# Mutating a minibinder against an Enterococcus zinc ribbon protein

The starting design is an 87-residue minibinder set against a zinc ribbon domain-containing protein from Enterococcus. All structures and outcomes here come from computational prediction of the interface, not from measurement.

Target: MKYCPECGSKVIAGAKFCPECGYKILAQNEKATSPGIAVTKVSSDVYIKRTLAKSGIEDTSVIPNIAEKTLLTASKTIARDTNPALILGIMNTALFKKGKTGAVFTGTEVFVRGMLENSVKIPYEGIVDVAYNVERKGNSKRKITEVAILTVDYQDGNSIRVDSEQLDSDFPLEFLAQLLQNFNLNVDKIETNIEII

Starting design: QIPELDEDQASDSLEFAIKDLKKGQTIEFYVDGQHVHIRVYQDGDDVVREISIDKNGDGKFSIKVKYKSNDSRSKFYSRLRKKYKEN

A model of the two together, with the target as the first chain:
């Protein structure tokens, strides 16, 4: 979004005229979060790979730096029934069998799986809202437990919820929330890329 | 005889130990030269799950994590993973 220089109304990026006052918007690019830099949208596979590569999160791997056996394990567990060639990145939380728990990112969805839990698929298509909340639970022994909750709402009215009790508690759920929150700001098309040997 | 497990079997045994192993029971195995020992016992009023791992194969349980039965499973596993990575 950007603003009309005449009336201050919000204007869709790329608009030729302000819908409120009719001012012709000359050759102006979309305002970015950094002054003087336009935000360039990319395909989903580029966004996912870049975001994971820049994350600095331990045990996060991005193609081509993922072991083949880890890809195969992940395709049978976290992202069950997914062609391993579609996997772009893995956040591993498994101890002995890398790829068995954590997150698997493709160009179309992310899968998350905690120890002793079923996998949850979170498609990128149709996301309209992503919320991240931390709730505190007490018990009779005065032990306070924090539970992080990710909620993803879709344009069809469905919602997906995952939390730090389902996932391993050191899983970077807030990072995942931010990645999903920023998806539509950064992605102009959802694509699956198959890595060719 | 302490069984030698592959990575799949070791992962399944760890999950069983965390979910289903009962007070007074023990599981131990080798995986990739690592000795894994898991037991559940009573300590005062608490039921304690203790996981010990000789990650380096040198006969020393350099990794030990204890967890009371009322603690969060996800937190217990996260502490174990943290200790494992530190060694």
């Amino acid at each position: 979004m950007k603003y009309c220089p005449e009336c201050g109304s919000k204007v869709i990026a790329g608009a030729k005229f302000c819908p409120e006052c009719g001012y012709k918007i000359l050759a102006q690019n979309e305002k970015a979060t950094s002054p003087g830099i336009a935000v360039t949208k990319v395909s989903s596979d580029v966004y996912i790979k870049r975001t994971l590569a820049k994350s600095g999160i331990e045990d996060t791997s991005v193609i081509p730096n993922i072991a083949e056996k880890t890809l195969l394990t992940a395709s049978k567990t976290i992202a069950r029934d997914t062609n391993p060639a579609l996997i772009l990145g893995i956040m591993n939380t498994a101890l002995f069998k890398k790829g068995k728990t954590g997150a698997v990112f493709t160009g179309t969805e992310v899968f998350v799986r905690g120890m002793l839990e079923n996998s949850v698929k979170i498609p990128y298509e149709g996301i309209v809202d992503v919320a991240y909340n931390v709730e505190r639970k007490g018990n009779s022994k005065r032990k306070i437990t924090e539970v992080a909750i990710l909620t993803v709402d879709y344009q069809d009215g469905n919602s997906i919820r995952v939390d730090s009790e389902q996932l391993d508690s050191d899983f970077p759920l807030e990072f995942l929330a931010q990645l999903l929150q920023n998806f539509n700001l950064n992605v102009d098309k959802i694509e699956t890329n198959i890595e060719i040997i | 005889q302490i069984p030698e497990l592959d990575e799949d079997q070791a992962s399944d045994s760890l999950e069983f130990a965390i979910k289903d192993l009962k007070k007074g029971q023990t599981i131990e195995f080798y995986v990739d030269g690592q000795h894994v020992h898991i037991r559940v016992y009573q300590d005062g009023d608490d039921v304690v799950r203790e996981i010990s791992i000789d990650k380096n194969g040198d006969g020393k349980f350099s990794i030990k994590v204890k967890y009371k039965s009322n603690d969060s499973r996800s937190k217990f596993y996260s502490r174990l993973r943290k200790k494992y990575k530190e060694n």

The binder's first helix lies along target Phe96, Lys97, Lys100, Met115 and Leu116. Its second helix covers target Leu95 and reaches the acidic Glu58, Asp59, Asp168 and Asp170. Each candidate is made from, and compared with, the template, meaning the best design so far.

## Candidate 1: A10F

Q: Binder Ala10, in the first helix, rests against target Phe96. Does A10F affect predicted binding?

A: It seems to: binding weakens greatly. No reliable pose emerges, perhaps because this spot has no room for a ring.

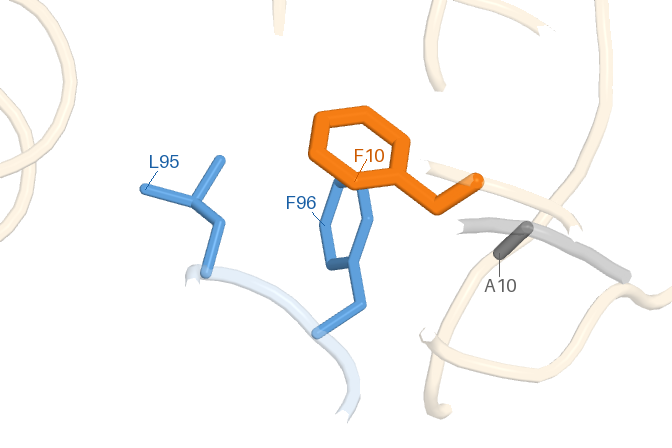
A10F overlaid on the template's pose near target Leu95 and Phe96, with the old side chain gray, the new one orange and target residues blue. Dashes in these pictures mark polar contacts in a single prediction; the text follows the consensus of the predictions, so the two can differ.

## Candidate 2: S78K

Q: Binder Ser78, in the second helix, hydrogen-bonds to target Ser169 and Asp170. Is predicted binding gained or reduced with S78K?

A: Reduced. Lysine only grazes Asp170, and binder Ser74 loses contacts too. A short hydroxyl apparently fits this loop better than a long positive side chain.

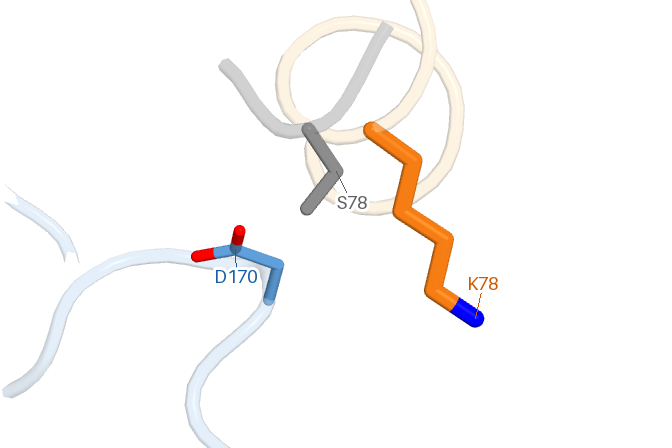
S78K beside target Asp170, with the template overlaid on the new pose.

## Candidate 3: S11F

Q: Binder Ser11, in the first helix, hydrogen-bonds to target Lys100. Is my colleague right that S11F should bind more poorly?

A: Yes, far more poorly in the prediction, which finds no dependable pose. A bulky, wholly nonpolar ring may be unwelcome beside that lysine.

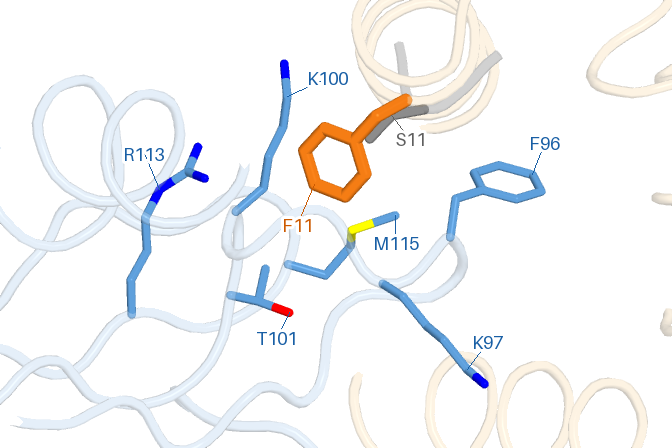
S11F among target Phe96, Lys100 and Met115.

## Candidate 4: Q34T and I53L

Q: Binder strand residues Gln34 and Ile53 brush target Phe96, and Ile53 also brushes Leu95. Do Q34T and I53L affect predicted binding?

A: They don't appear to. Neither new residue keeps a steady target contact, suggesting that both positions are peripheral. The template stays.

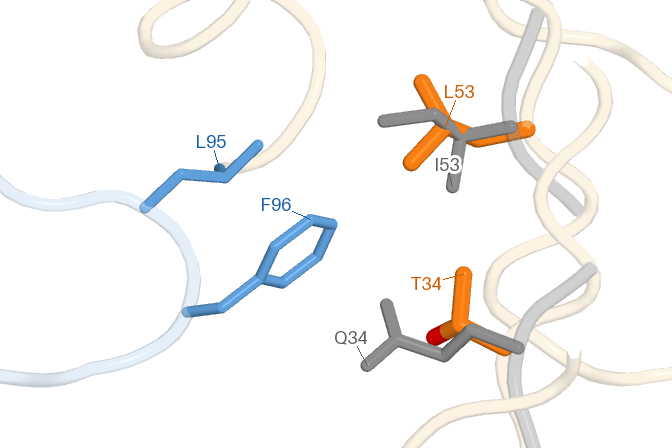
Q34T and I53L near target Leu95 and Phe96.

## Candidate 5: S78K and R81F

Q: Near Ser78's hydrogen bonds, binder Arg81 forms salt bridges with target Asp59 and Asp170 and bonds to Asn92's backbone. Is predicted binding gained or reduced with S78K plus R81F?

A: Sharply reduced, with no trustworthy pose. S78K alone costs less, so losing arginine's charge and hydrogen bonding probably adds to the damage.

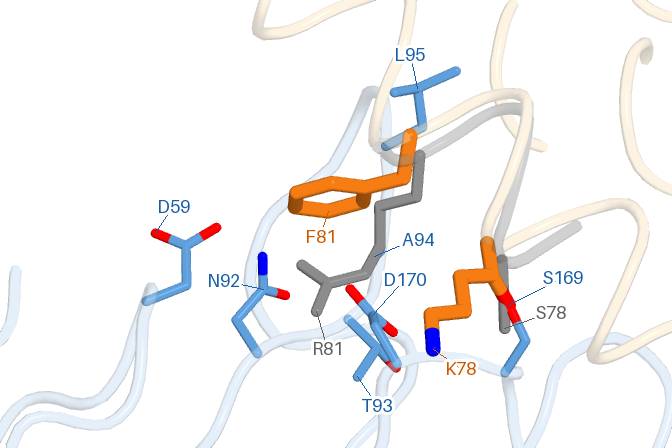
S78K and R81F near target Asp59, Asn92 and Asp170.

## Candidate 6: I53V

Q: Binder Ile53 lightly touches target Leu95 and Phe96. Is I53V predicted to bind more poorly, as my colleague thinks?

A: No, binding is comparable. Valine makes no lasting target contact, so the original touch probably matters little. The template stays.

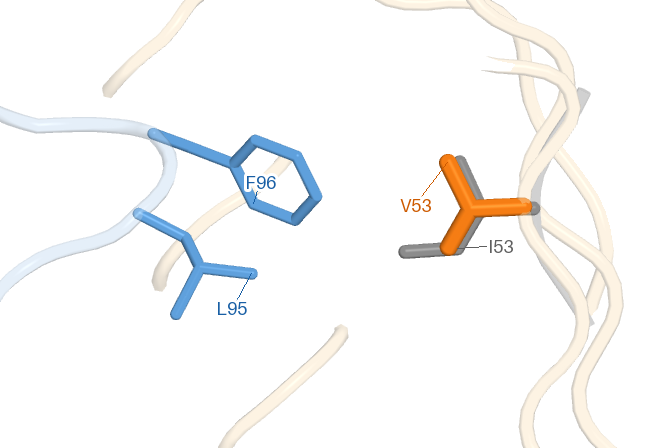
I53V near target Leu95 and Phe96.

## Candidate 7: E7I

Q: Binder Glu7, in the first helix, pairs with target Lys69 and leans on Phe96. Does E7I alter predicted binding?

A: It seems to: binding falls steeply, and the pose becomes uncertain. A branched, nonpolar side chain may suit this lysine-flanked site badly.

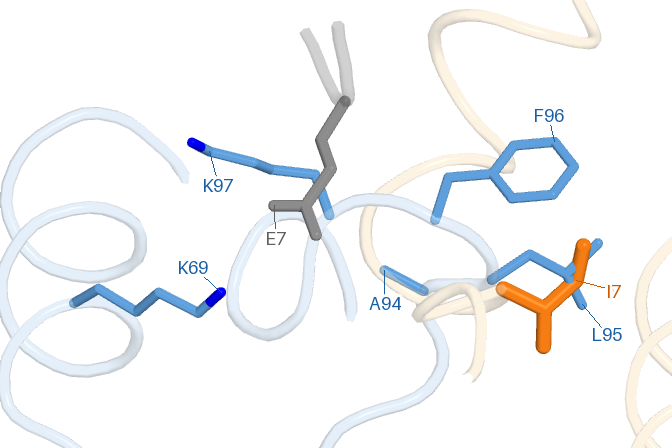
E7I overlaid on the template's pose near target Lys69, Phe96 and Lys97.

## Candidate 8: D8L and V36M

Q: Binder Asp8 forms a salt bridge with target Lys97, while Val36, on a binder strand, meets Phe96. Do D8L and V36M raise or reduce predicted binding?

A: They reduce it greatly. Met36 still meets Phe96, but Leu8 has no steady partner, the pose shifts, and binder Glu7 loses its salt bridge. Lost charge pairing or added bulk could be responsible.

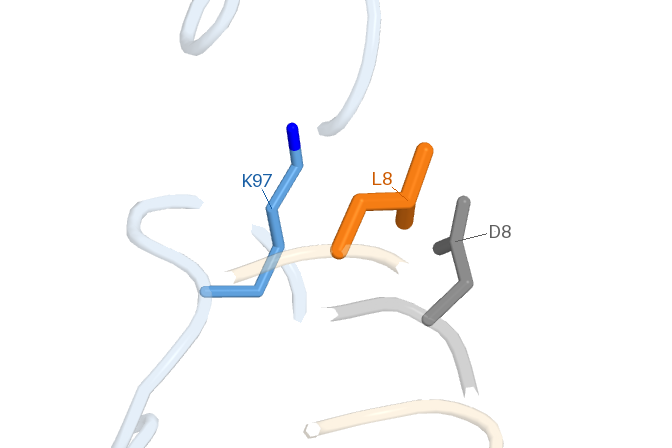
D8L beside target Lys97.

## Candidate 9: R81N

Q: Binder Arg81 bridges target Asp59 and Asp170. My colleague expects R81N to bind more poorly. Do you agree?

A: Yes, predicted binding drops. Asparagine bonds to target Thr93's backbone and touches Leu95, but both bridges vanish. Although binder Lys85 picks up Asp170, arginine's reach and charge seem hard to replace.

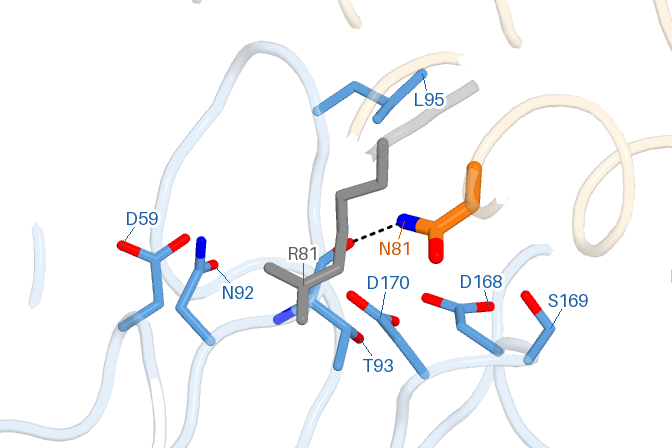
R81N among target Asp59, Thr93, Leu95 and Asp170.

## Candidate 10: E7Q

Q: Binder Glu7 contacts target Lys69 and Phe96. Does E7Q affect predicted binding?

A: It doesn't appear to. Glutamine gives up the salt bridge but lies against target Phe96 and Lys97, so length and polarity may matter more than charge. The template stays.

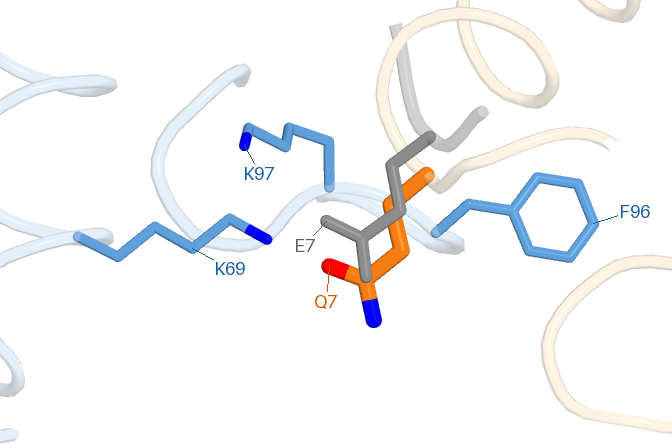
E7Q near target Lys69, Phe96 and Lys97.

## Candidate 11: A10Y and Y77R

Q: Binder Ala10 touches target Phe96. Binder Tyr77, in the second helix, bonds to the backbone of target Thr93 and Leu95 and presses against Met115. Is predicted binding gained or reduced with A10Y and Y77R?

A: Much reduced, with no credible pose. Crowding at position 10 would echo A10F, so Y77R's own cost is unclear.

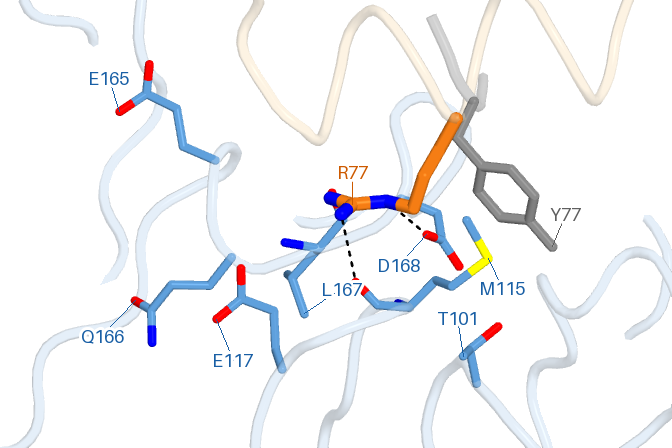
Y77R near target Met115, Glu165 and Asp168.

## Candidate 12: S11H

Q: Binder Ser11 hydrogen-bonds to target Lys100. Is it true, as my colleague thinks, that S11H binds more poorly?

A: No, it is predicted to bind more strongly, and it becomes the template. Histidine rests against Lys100, which gains a salt bridge from binder Asp8. Smaller and more polar than phenylalanine, this ring may add contact while suiting its charged surroundings.

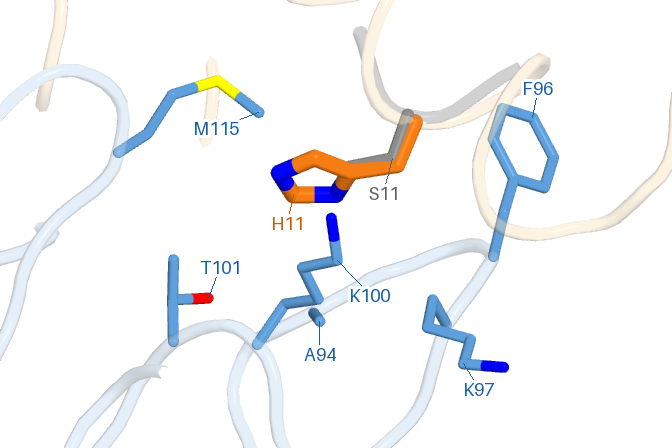
S11H among target Phe96, Lys97 and Lys100.

## Candidate 13: S72R and R73L

Q: Binder Ser72, in a loop, has no steady target contact, while Arg73, in the second helix, touches target Leu116. Do S72R and R73L affect predicted binding?

A: They seem to: binding improves, and both join S11H in the template. Arg72 forms a salt bridge with target Glu165, bonds to the backbone of Lys137 and Lys143, and lies against Arg142 and Thr145. Leu73 only skims target Met115 and Leu116. The new arginine contacts plausibly explain the gain, though neither mutation is tested alone.

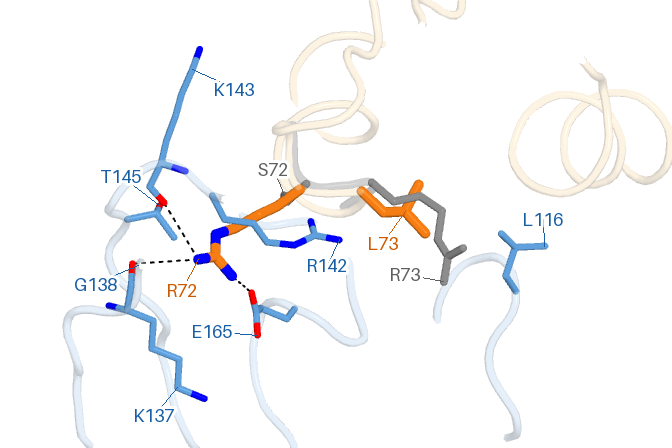
S72R and R73L near target Leu116, Lys137, Lys143 and Glu165.

## Candidate 14: E7D

Q: Binder Glu7 pairs with target Lys69 and now touches both Phe96 and Lys97. Is predicted binding gained or reduced with E7D?

A: Reduced. Aspartate keeps all those partners, so its contacts don't explain the drop, though binder Glu15 loses a hydrogen bond to target Leu116. Aspartate's weaker preference for helices may contribute.

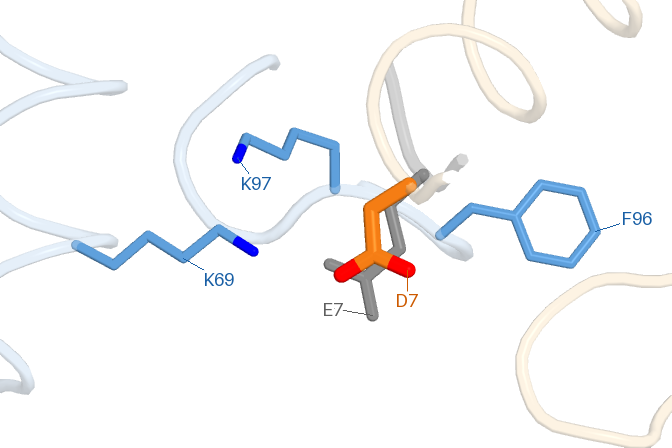
E7D near target Lys69, Phe96 and Lys97.

## Candidate 15: H11S and R72S

Q: Binder His11 touches target Lys100, and binder Arg72 engages Lys137, Lys143 and Glu165. Is my colleague right that H11S with R72S should bind more poorly?

A: Yes, predicted binding weakens. Ser11 regains its hydrogen bond, but Ser72 holds nothing steadily and binder Asp8 loses Lys100. Leu73 remains, so it evidently cannot sustain the gains alone.

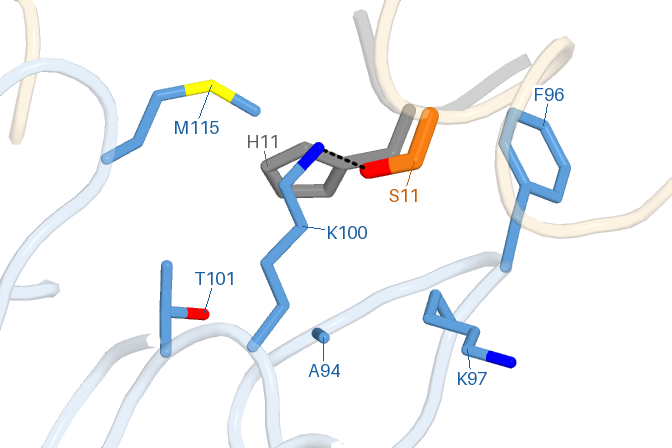
H11S near target Phe96, Lys97 and Lys100.

## Candidate 16: H11M and L14W

Q: In the binder's first helix, His11 meets target Lys100, and Leu14 sits against Phe96 and Met115. Do H11M and L14W affect predicted binding?

A: They seem to: binding weakens greatly. Met11 adds contact with target Phe96 and Trp14 with Leu95, yet binder Asp8 and Asp12 lose their bridges to Lys100, and Ala10 leaves Phe96. Extra nonpolar bulk may unsettle the helix's fit, though the mutations' effects can't be separated.

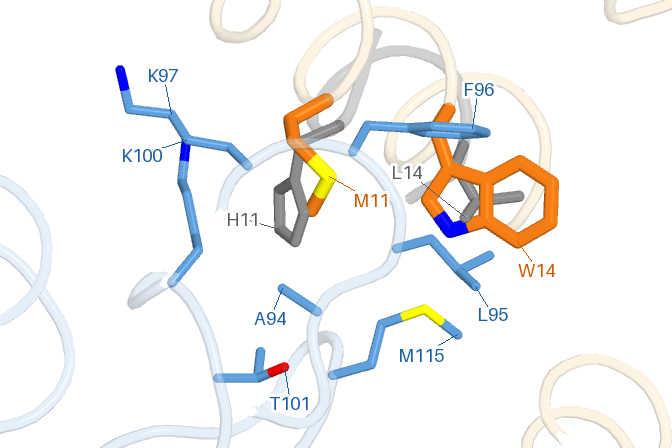
H11M and L14W among target Leu95, Phe96, Lys100 and Met115.

## The final design

The best design overall is candidate 13, carrying S11H, S72R and R73L. It has a confidently modelled interface and is predicted to bind far better than the start.

Final design: QIPELDEDQAHDSLEFAIKDLKKGQTIEFYVDGQHVHIRVYQDGDDVVREISIDKNGDGKFSIKVKYKSNDRLSKFYSRLRKKYKEN

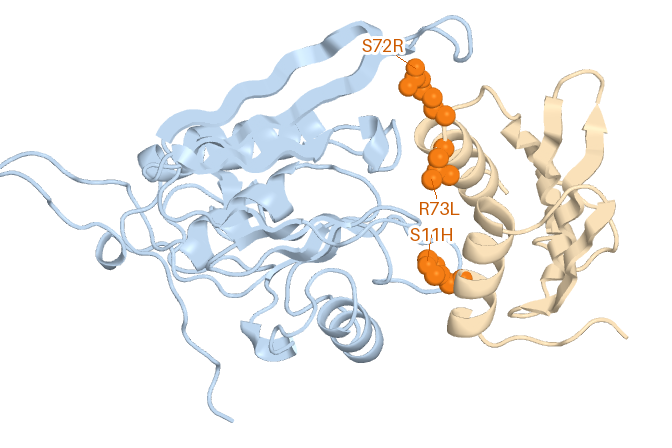
The final complex, with the target pale blue, the binder pale orange and the mutated side chains as orange spheres.

## What the target wants

Around target Leu95, Phe96 and Met115, the predictions favor keeping the binder's nonpolar fit: small Ala10, medium-sized Leu14 and aromatic Tyr77, though the last two are changed only in pairs. Facing the target's lysines, they favor a long polar side chain at binder position 7, histidine at 11, and retained acids at 8 and 12.

Toward the target's acidic residues, they favor serine at 78, arginine at 81 and probably arginine at 72. Positions 34 and 53 tolerate the modest changes tried. They disfavor rings at 10, phenylalanine at 11, isoleucine or aspartate at 7, lysine at 78, and trading away the long positive side chain at 81.